Engineer: The target is a DeoR/GlpR family DNA-binding transcription regulator from Erysipelotrichaceae: MSIRNIHFLDPGSTTLALAKYLPLKKGLTIVTNSLAIAQLVSDMKHDLIFTGGRLQKKGKAFVGAFTANNIDAIQIDTVFMGCDGFLNTDGPTTFSFEEVLIKQHVIKKASQKILLCDASKFEKTGTYTFASFKDYDVLITNPVSNKEKEFVKDVKEVIYVNADQ

The starting design is an 80-residue minibinder: SRMAFAALRADLRLSSDLSDEELEKKEKAYKLADNILFGPEGILNSEFTDDELVEAMQFIFDNPDEDEARDWIKQFKAAN

Structure prediction before any mutation:
Amino acid sequence: MSIRNIHFLDPGSTTLALAKYLPLKKGLTIVTNSLAIAQLVSDMKHDLIFTGGRLQKKGKAFVGAFTANNIDAIQIDTVFMGCDGFLNTDGPTTFSFEEVLIKQHVIKKASQKILLCDASKFEKTGTYTFASFKDYDVLITNPVSNKEKEFVKDVKEVIYVNADQ
Amino acid sequence: SRMAFAALRADLRLSSDLSDEELEKKEKAYKLADNILFGPEGILNSEFTDDELVEAMQFIFDNPDEDEARDWIKQFKAAN
Repeated sequence: MSIRNIHFLDPGSTTLALAKYLPLKKGLTIVTNSLAIAQLVSDMKHDLIFTGGRLQKKGKAFVGAFTANNIDAIQIDTVFMGCDGFLNTDGPTTFSFEEVLIKQHVIKKASQKILLCDASKFEKTGTYTFASFKDYDVLITNPVSNKEKEFVKDVKEVIYVNADQ
Repeated sequence: SRMAFAALRADLRLSSDLSDEELEKKEKAYKLADNILFGPEGILNSEFTDDELVEAMQFIFDNPDEDEARDWIKQFKAAN
């Protein structure tokens, strides 16, 4: 029997906000290289695989060969991934060179990929492109102009979500 | 947040293990929760802690009737 329940949560404020709502799901295994997400999930009933590795203090995320090797050992059903921007790019970007390699390993291991980025990312460009928009099944973001919608036209499905009221 | 709700709904749709009936039921519950908690006449999420929002959302998932859900949430918030 195949159970589709292995979820990777990438470091970041949007994925941390998502993690607060994981108690609404049951039967998950959460994989993360984020210190904050691991700490939060450790208090939940989900199973947790914390990759560990070498801590990059600026982003409070684990990176490097130990982290990559642990990710490579896992088949991931769904990843929720953030980014630092994608203005005038052909894919999501990040400012962190060491996070590029980890994000690429996760993308390779994940069957389904969800990009979770607010509208501010349409106005920013990070240093390193780490994927193509075509790699993503879903982008979840906020309303933007028709011109900005063209930036992400290659994502399979884009969901524009109004701000809280 | 609404983005978190949308992420959970997208995750639900990407699952191949649910029947069409099960998916429709869960989608109805997510849509109802979004309307009640974040809609134009919804309860402001600033009035709820994250734990309270999770509890309210769980009630709506278990009891997807709008009138009952709104009544429960009013009583829940008044007690807290």

Every structure and binding outcome here is a computational prediction, not a measurement.

Would N45Y in the binder be a gain or a loss for binding?

Analyst: Neither, by prediction, so the starting design stays. The binder's loop residue N45 only grazes target D164. Tyrosine rests against D164 and hydrogen-bonds to the backbone of target Q165, but binder F5 loses contact with target Y21, which may offset the additions.

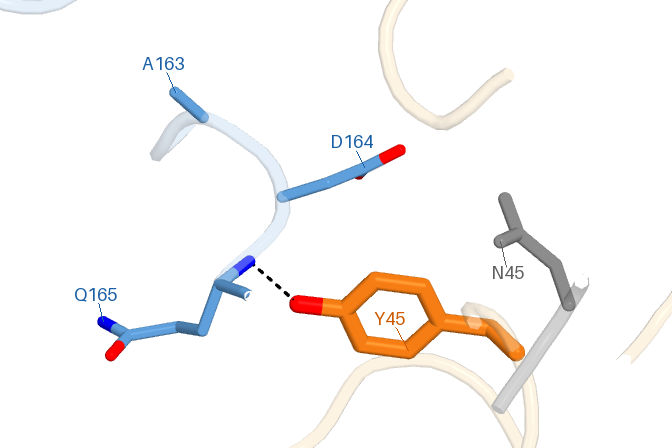
N45Y near target A163, D164 and Q165, with the old side chain gray, the new one orange and target residues blue. In every panel, a dashed line is a polar contact in that particular model; some don't hold up in repeat predictions, and the text doesn't count them.

Engineer: Would the M3L/L14D/F61V variant bind less well than the starting design?

Analyst: Yes, it is predicted to bind less well. In the binder's first helix, L3 keeps methionine's contacts with target D118 and I140 and trades C117 for T14, L116, T141 and V161. Binder D14 still hydrogen-bonds to target Q112 but gives up I114, while V61, in the third helix, no longer reaches target L24. The lost hydrophobic contacts may be the cost, though this design cannot separate the mutations.

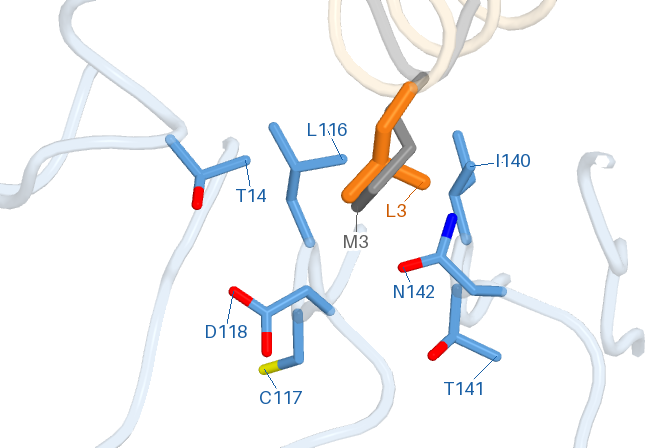
M3L among target T14, L116, C117, D118, I140, T141 and N142.

Engineer: Suppose M3R were present. Would this become a poorer binder?

Analyst: Yes, a poorer one in the predictions. Arginine retains methionine's contacts with target C117, D118 and I140 and adds hydrogen bonds to T14 and N142. However, binder F5 loses target Y21, and binder L8 shifts from target K25 to Y21. The new bonds may not repay placing a charge in partly hydrophobic surroundings.

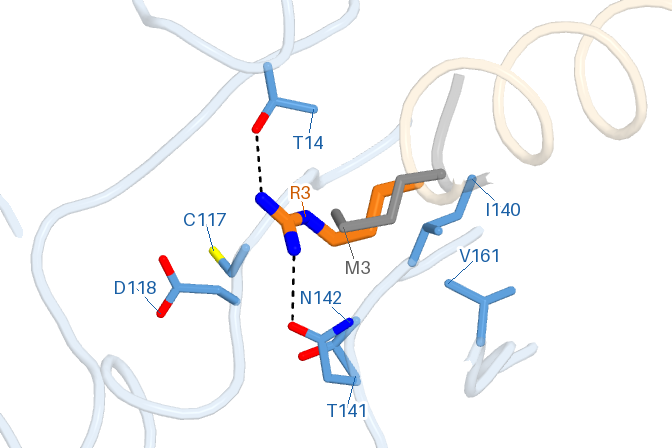
M3R with target T14, C117, D118, I140 and N142.

Engineer: Would you expect A7L/L44Q/D50R to help the binder engage the target?

Analyst: No, it should greatly hinder engagement, and no reliable binding arrangement emerges. Binder A7 sits against target L18 and F80, where leucine may be too large. Binder D50 forms a salt bridge with target K20, which arginine could repel. The binder's loop residue L44 has no stable target contact to lose. Crowding and repulsion both remain guesses.

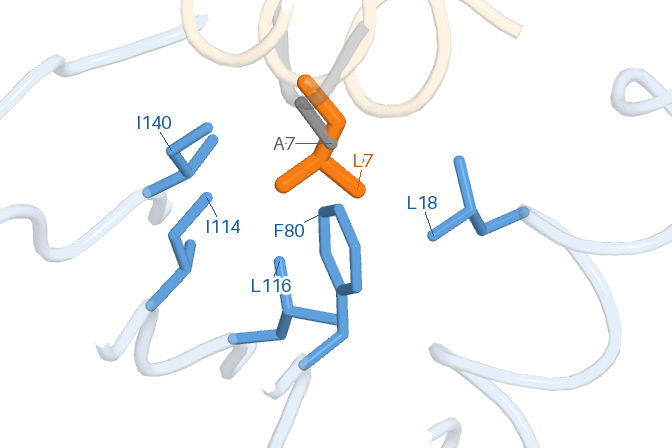
A7L with target L18, F80, I114, L116 and I140.

Engineer: What does A4N/Q58R/F61S do to affinity?

Analyst: It reduces predicted affinity. Binder N4 touches target L18 and Y21 as alanine does, but brings a polar amide to a hydrophobic surface. Binder position 58 only brushes target P23 and L24 with either side chain, and S61 loses phenylalanine's contact with target L24. Either A4N or F61S could plausibly account for the decline.

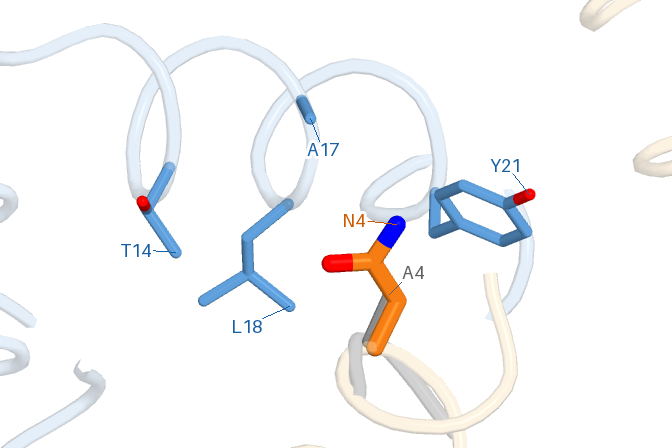
A4N beside target T14, A17, L18 and Y21.

Engineer: Does M3L alone make a better or a worse binder?

Analyst: A better one, as modelled, and it becomes the best design so far. Leucine keeps target D118 and I140, drops C117, and adds T141, N142 and V161. Its branched hydrophobic side chain may fit this patch better than methionine. Along the binder's helix, A4 gains target A17 and L8 gains target L24, although A10 loses target V138. This suggests that the earlier M3L/L14D/F61V setback comes from one or both of the other mutations.

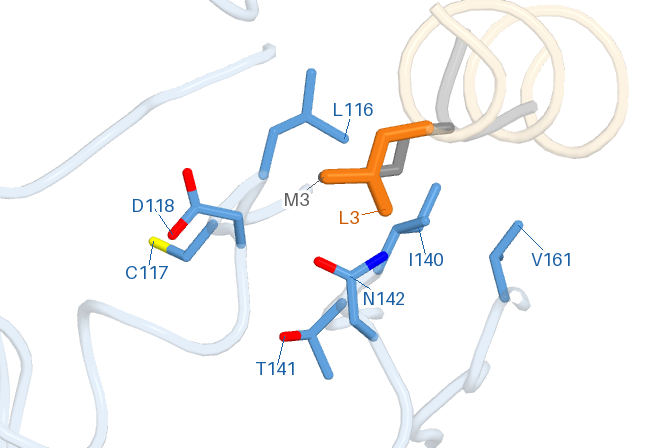
M3L with target C117, D118, I140, T141, N142 and V161.

Engineer: With M3L carried forward, would S15T/F38R/L53N be a gain or a loss?

Analyst: A large predicted loss. Binder S15 hydrogen-bonds to target T78, whereas threonine only skims T78 and R4. In the binder's second helix, F38R removes faint contacts with target Y21, D164 and Q165. Binder position 53 stays at the fringe of target Y21. These modest changes hardly explain so large a drop, though making two hydrophobic residues polar might weaken the binder's fold.

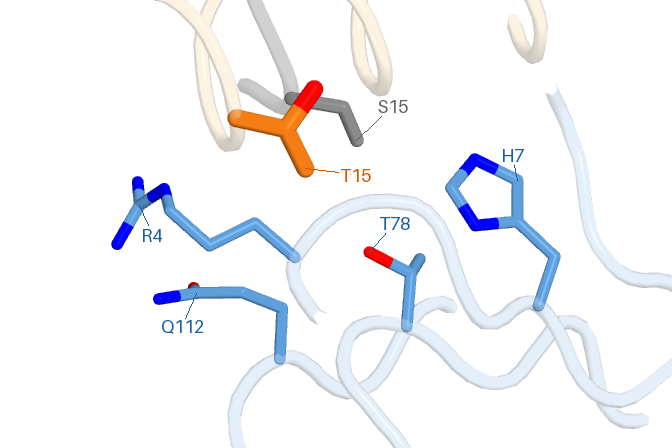
S15T near target R4, H7, T78 and Q112.

Engineer: Would adding L14R/L23Q/A69V make it bind less well than the best design so far?

Analyst: No, it is predicted to bind far better, and it becomes the best design so far. Binder L14 touches target I114 and makes a backbone hydrogen bond to Q112. Arginine also bonds to target Q112, lies against V138, and forms salt bridges with D137 and E157, matching their negative charge. In the binder's fourth helix, V69 reaches target L24, where alanine has no lasting contact. Binder position 23 stays off the interface. The salt bridges and the hydrophobic contact could both contribute, but neither is isolated.

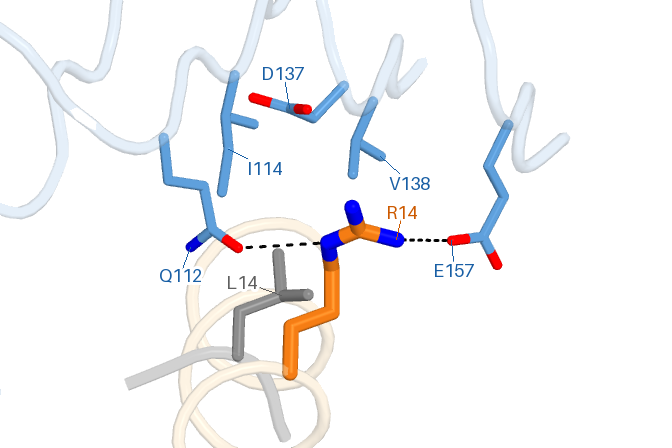
L14R with target Q112, I114, D137, V138 and E157.

Engineer: Suppose F5N/L8I/W72L were added to M3L/L14R/L23Q/A69V. Would it become a poorer binder?

Analyst: Yes, a much poorer one by prediction, with no dependable placement on the target. Binder F5, L8 and W72 all touch target Y21. L8 also meets target L18, while W72 contacts target L24 and hydrogen-bonds to the K20 backbone, which a leucine side chain cannot do. Removing two aromatic side chains and reshaping L8 probably disrupts this cluster.

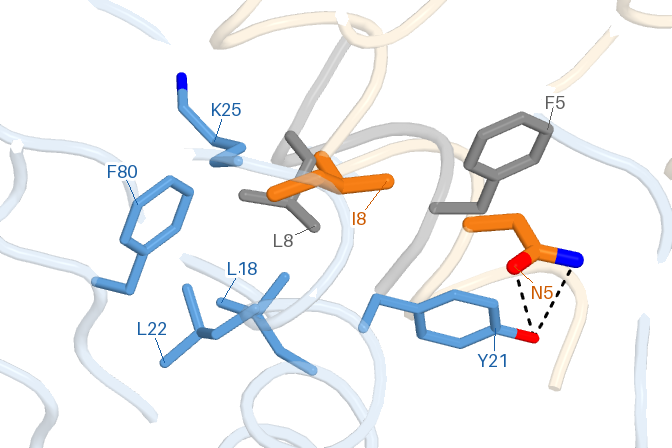
L8I and F5N with target L18, Y21, L22, K25 and F80.

Engineer: Would you expect L8G/L12Y/N63A to help engagement?

Analyst: No, it should hinder engagement severely. Binder G8 makes a backbone hydrogen bond to target K25 but loses leucine's packing with target L18 and Y21, and glycine may also loosen the helix. L12Y removes a contact with target K25, and N63A removes a binder loop's hydrogen bond to the backbone of target L24. Any of these could matter.

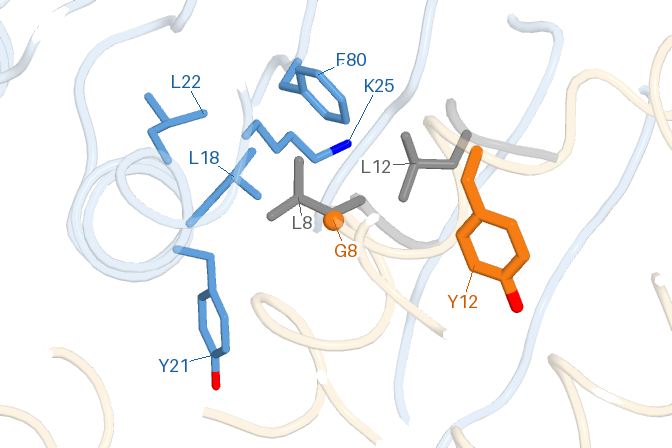
L8G and L12Y with target L18, Y21, L22, K25 and F80.

Engineer: What does E47V do to affinity?

Analyst: It sharply reduces computed affinity. Neither side chain at this site in the binder's third helix holds a target contact, yet the binder shifts. Its D11 loses hydrogen bonds to target T78 and Q112 and gains a salt bridge with K25. The contacts do not explain why the shift occurs.

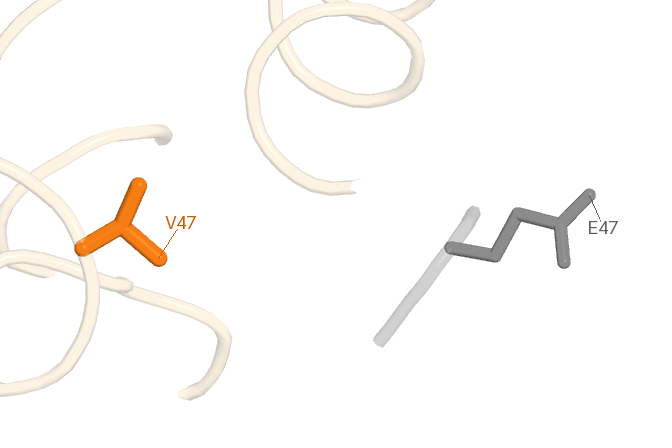
E47V with the old binder laid onto the new pose and no target residue close enough to draw.

Engineer: Does D11Y make a better or a worse binder?

Analyst: Neither. Predicted binding stays comparable, so D11 is retained. This first-helix aspartate hydrogen-bonds to target H7, T78 and Q112 and touches T78 and F80. Tyrosine keeps only the bond to H7 and lies against H7, T78 and F80. Ring packing may compensate for the missing hydrogen bonds.

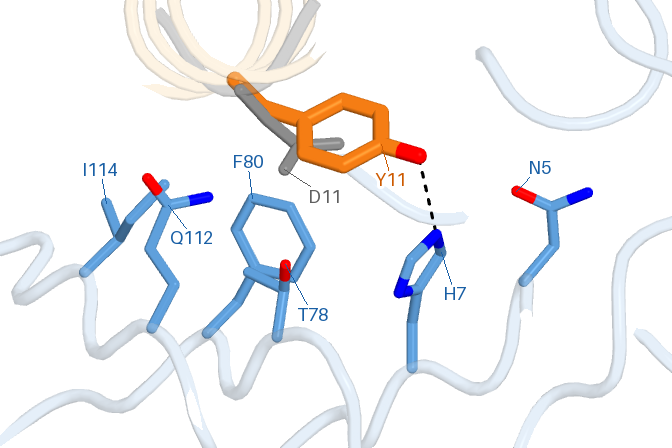
D11Y among target N5, H7, T78, F80, Q112 and I114.

Engineer: Would L12Y alone be a gain or a loss?

Analyst: A large loss, as modelled. Binder L12 rests against target K25, which tyrosine scarcely reaches. The binder shifts, its F5 and L8 both lose target Y21, and L8 trades target L18 for L24 and K25. Leucine may suit the lysine's hydrocarbon stem while the larger ring unseats the helix. L12Y could therefore be enough to explain the L8G/L12Y/N63A result, though its partners there may also do harm.

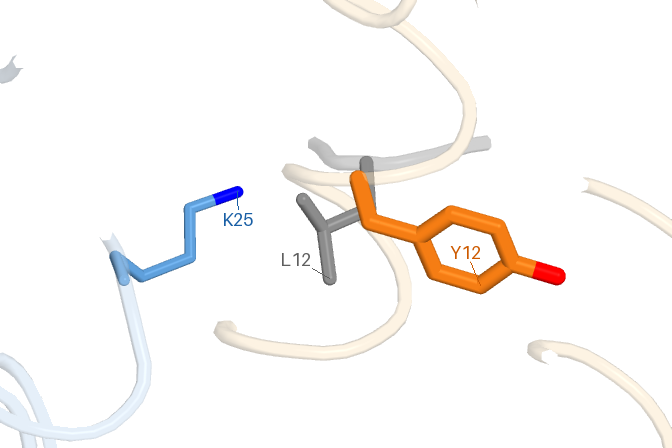
L12Y beside target K25.

Engineer: Would the A7P/F61L/E68D variant bind less well than the best design so far?

Analyst: Yes, far less well by prediction, and the complex is too uncertain to show new contacts. Beforehand, binder A7 touches target F80 and L116, binder F61 meets target L24 and K25, and binder E68 forms salt bridges with target K26 and K45. Proline could distort the first helix, and the smaller leucine and aspartate might fall short of their partners.

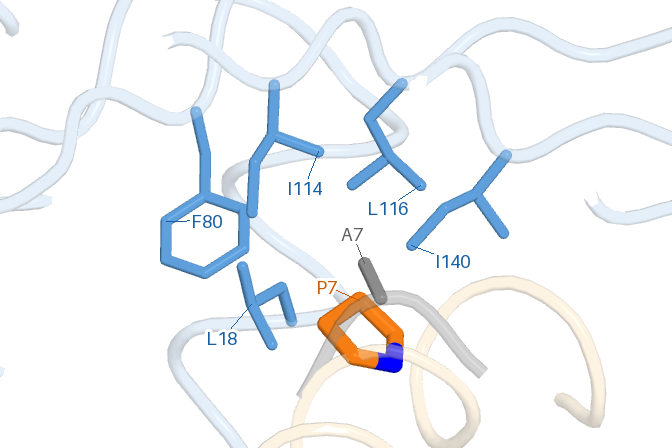
A7P with target L18, F80, I114, L116 and I140.

Engineer: Suppose A4W/F5R/W72F were present. Would it become a poorer binder?

Analyst: Yes, it is expected to be much poorer, and it sits differently on the target. Binder A4 nestles against target A17, L18 and Y21, whereas tryptophan meets L18 and F80. F5R exchanges target Y21 for V138 and a salt bridge with E157. W72F keeps target Y21 and L24 and adds P23, but loses the bond to the K20 backbone. Bulk at binder position 4 and charge at 5 may drive the rearrangement.

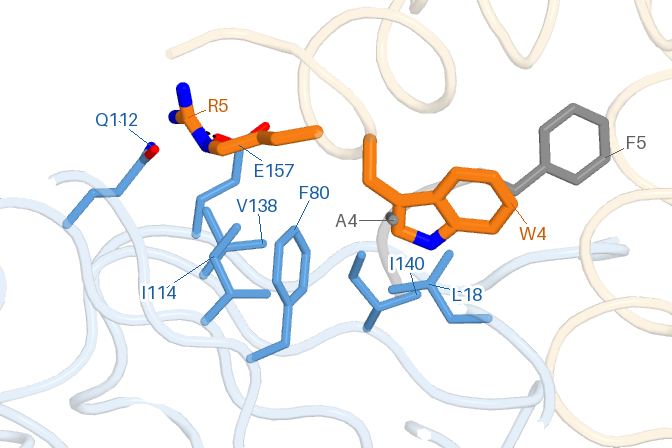
A4W and F5R, with the old binder laid onto the new pose, near target L18, F80, V138 and E157.

Engineer: Which design is best overall?

Analyst: M3L/L14R/L23Q/A69V, which has a confidently modelled interface and is predicted to bind far better than the start: SRLAFAALRADLRRSSDLSDEEQEKKEKAYKLADNILFGPEGILNSEFTDDELVEAMQFIFDNPDEDEVRDWIKQFKAAN

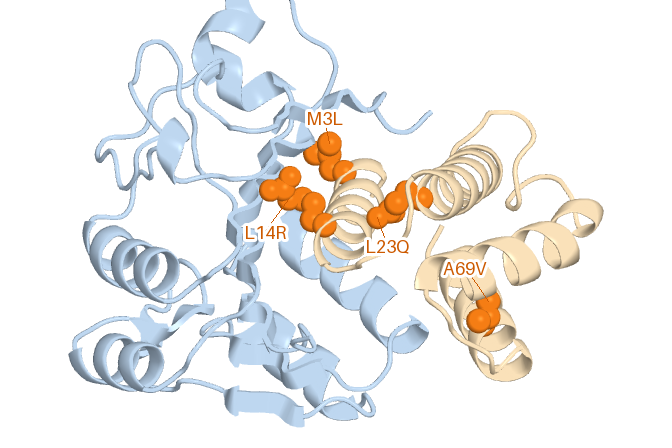
The whole final complex, with the target pale blue, the binder pale orange and side chains that differ from the start as orange spheres.

Engineer: What does this target want from a binder?

Analyst: The predictions favor a first helix that fits closely against the target's hydrophobic surface. That means leucine at binder position 3 by target I140, small residues at 4 and 7, F5 and L8 against target Y21, and leucine at 12 by target K25. Binder position 11 accepts aspartate or tyrosine. Arginine at 14, facing target D137 and E157, and valine at 69, on target L24, are favored as part of a set with L23Q. Binder F61, N63 and W72 also gather around target L24, while binder E68 pairs with target K26 and K45.

The predictions argue directly against M3R, L12Y and E47V, even though position 47 lies off the interface. More tentatively, since these changes come in groups, they disfavor bulkier residues at binder positions 4 and 7, proline or glycine in the first helix, an acid at 14, and trimming the aromatic side chains around target Y21 and L24.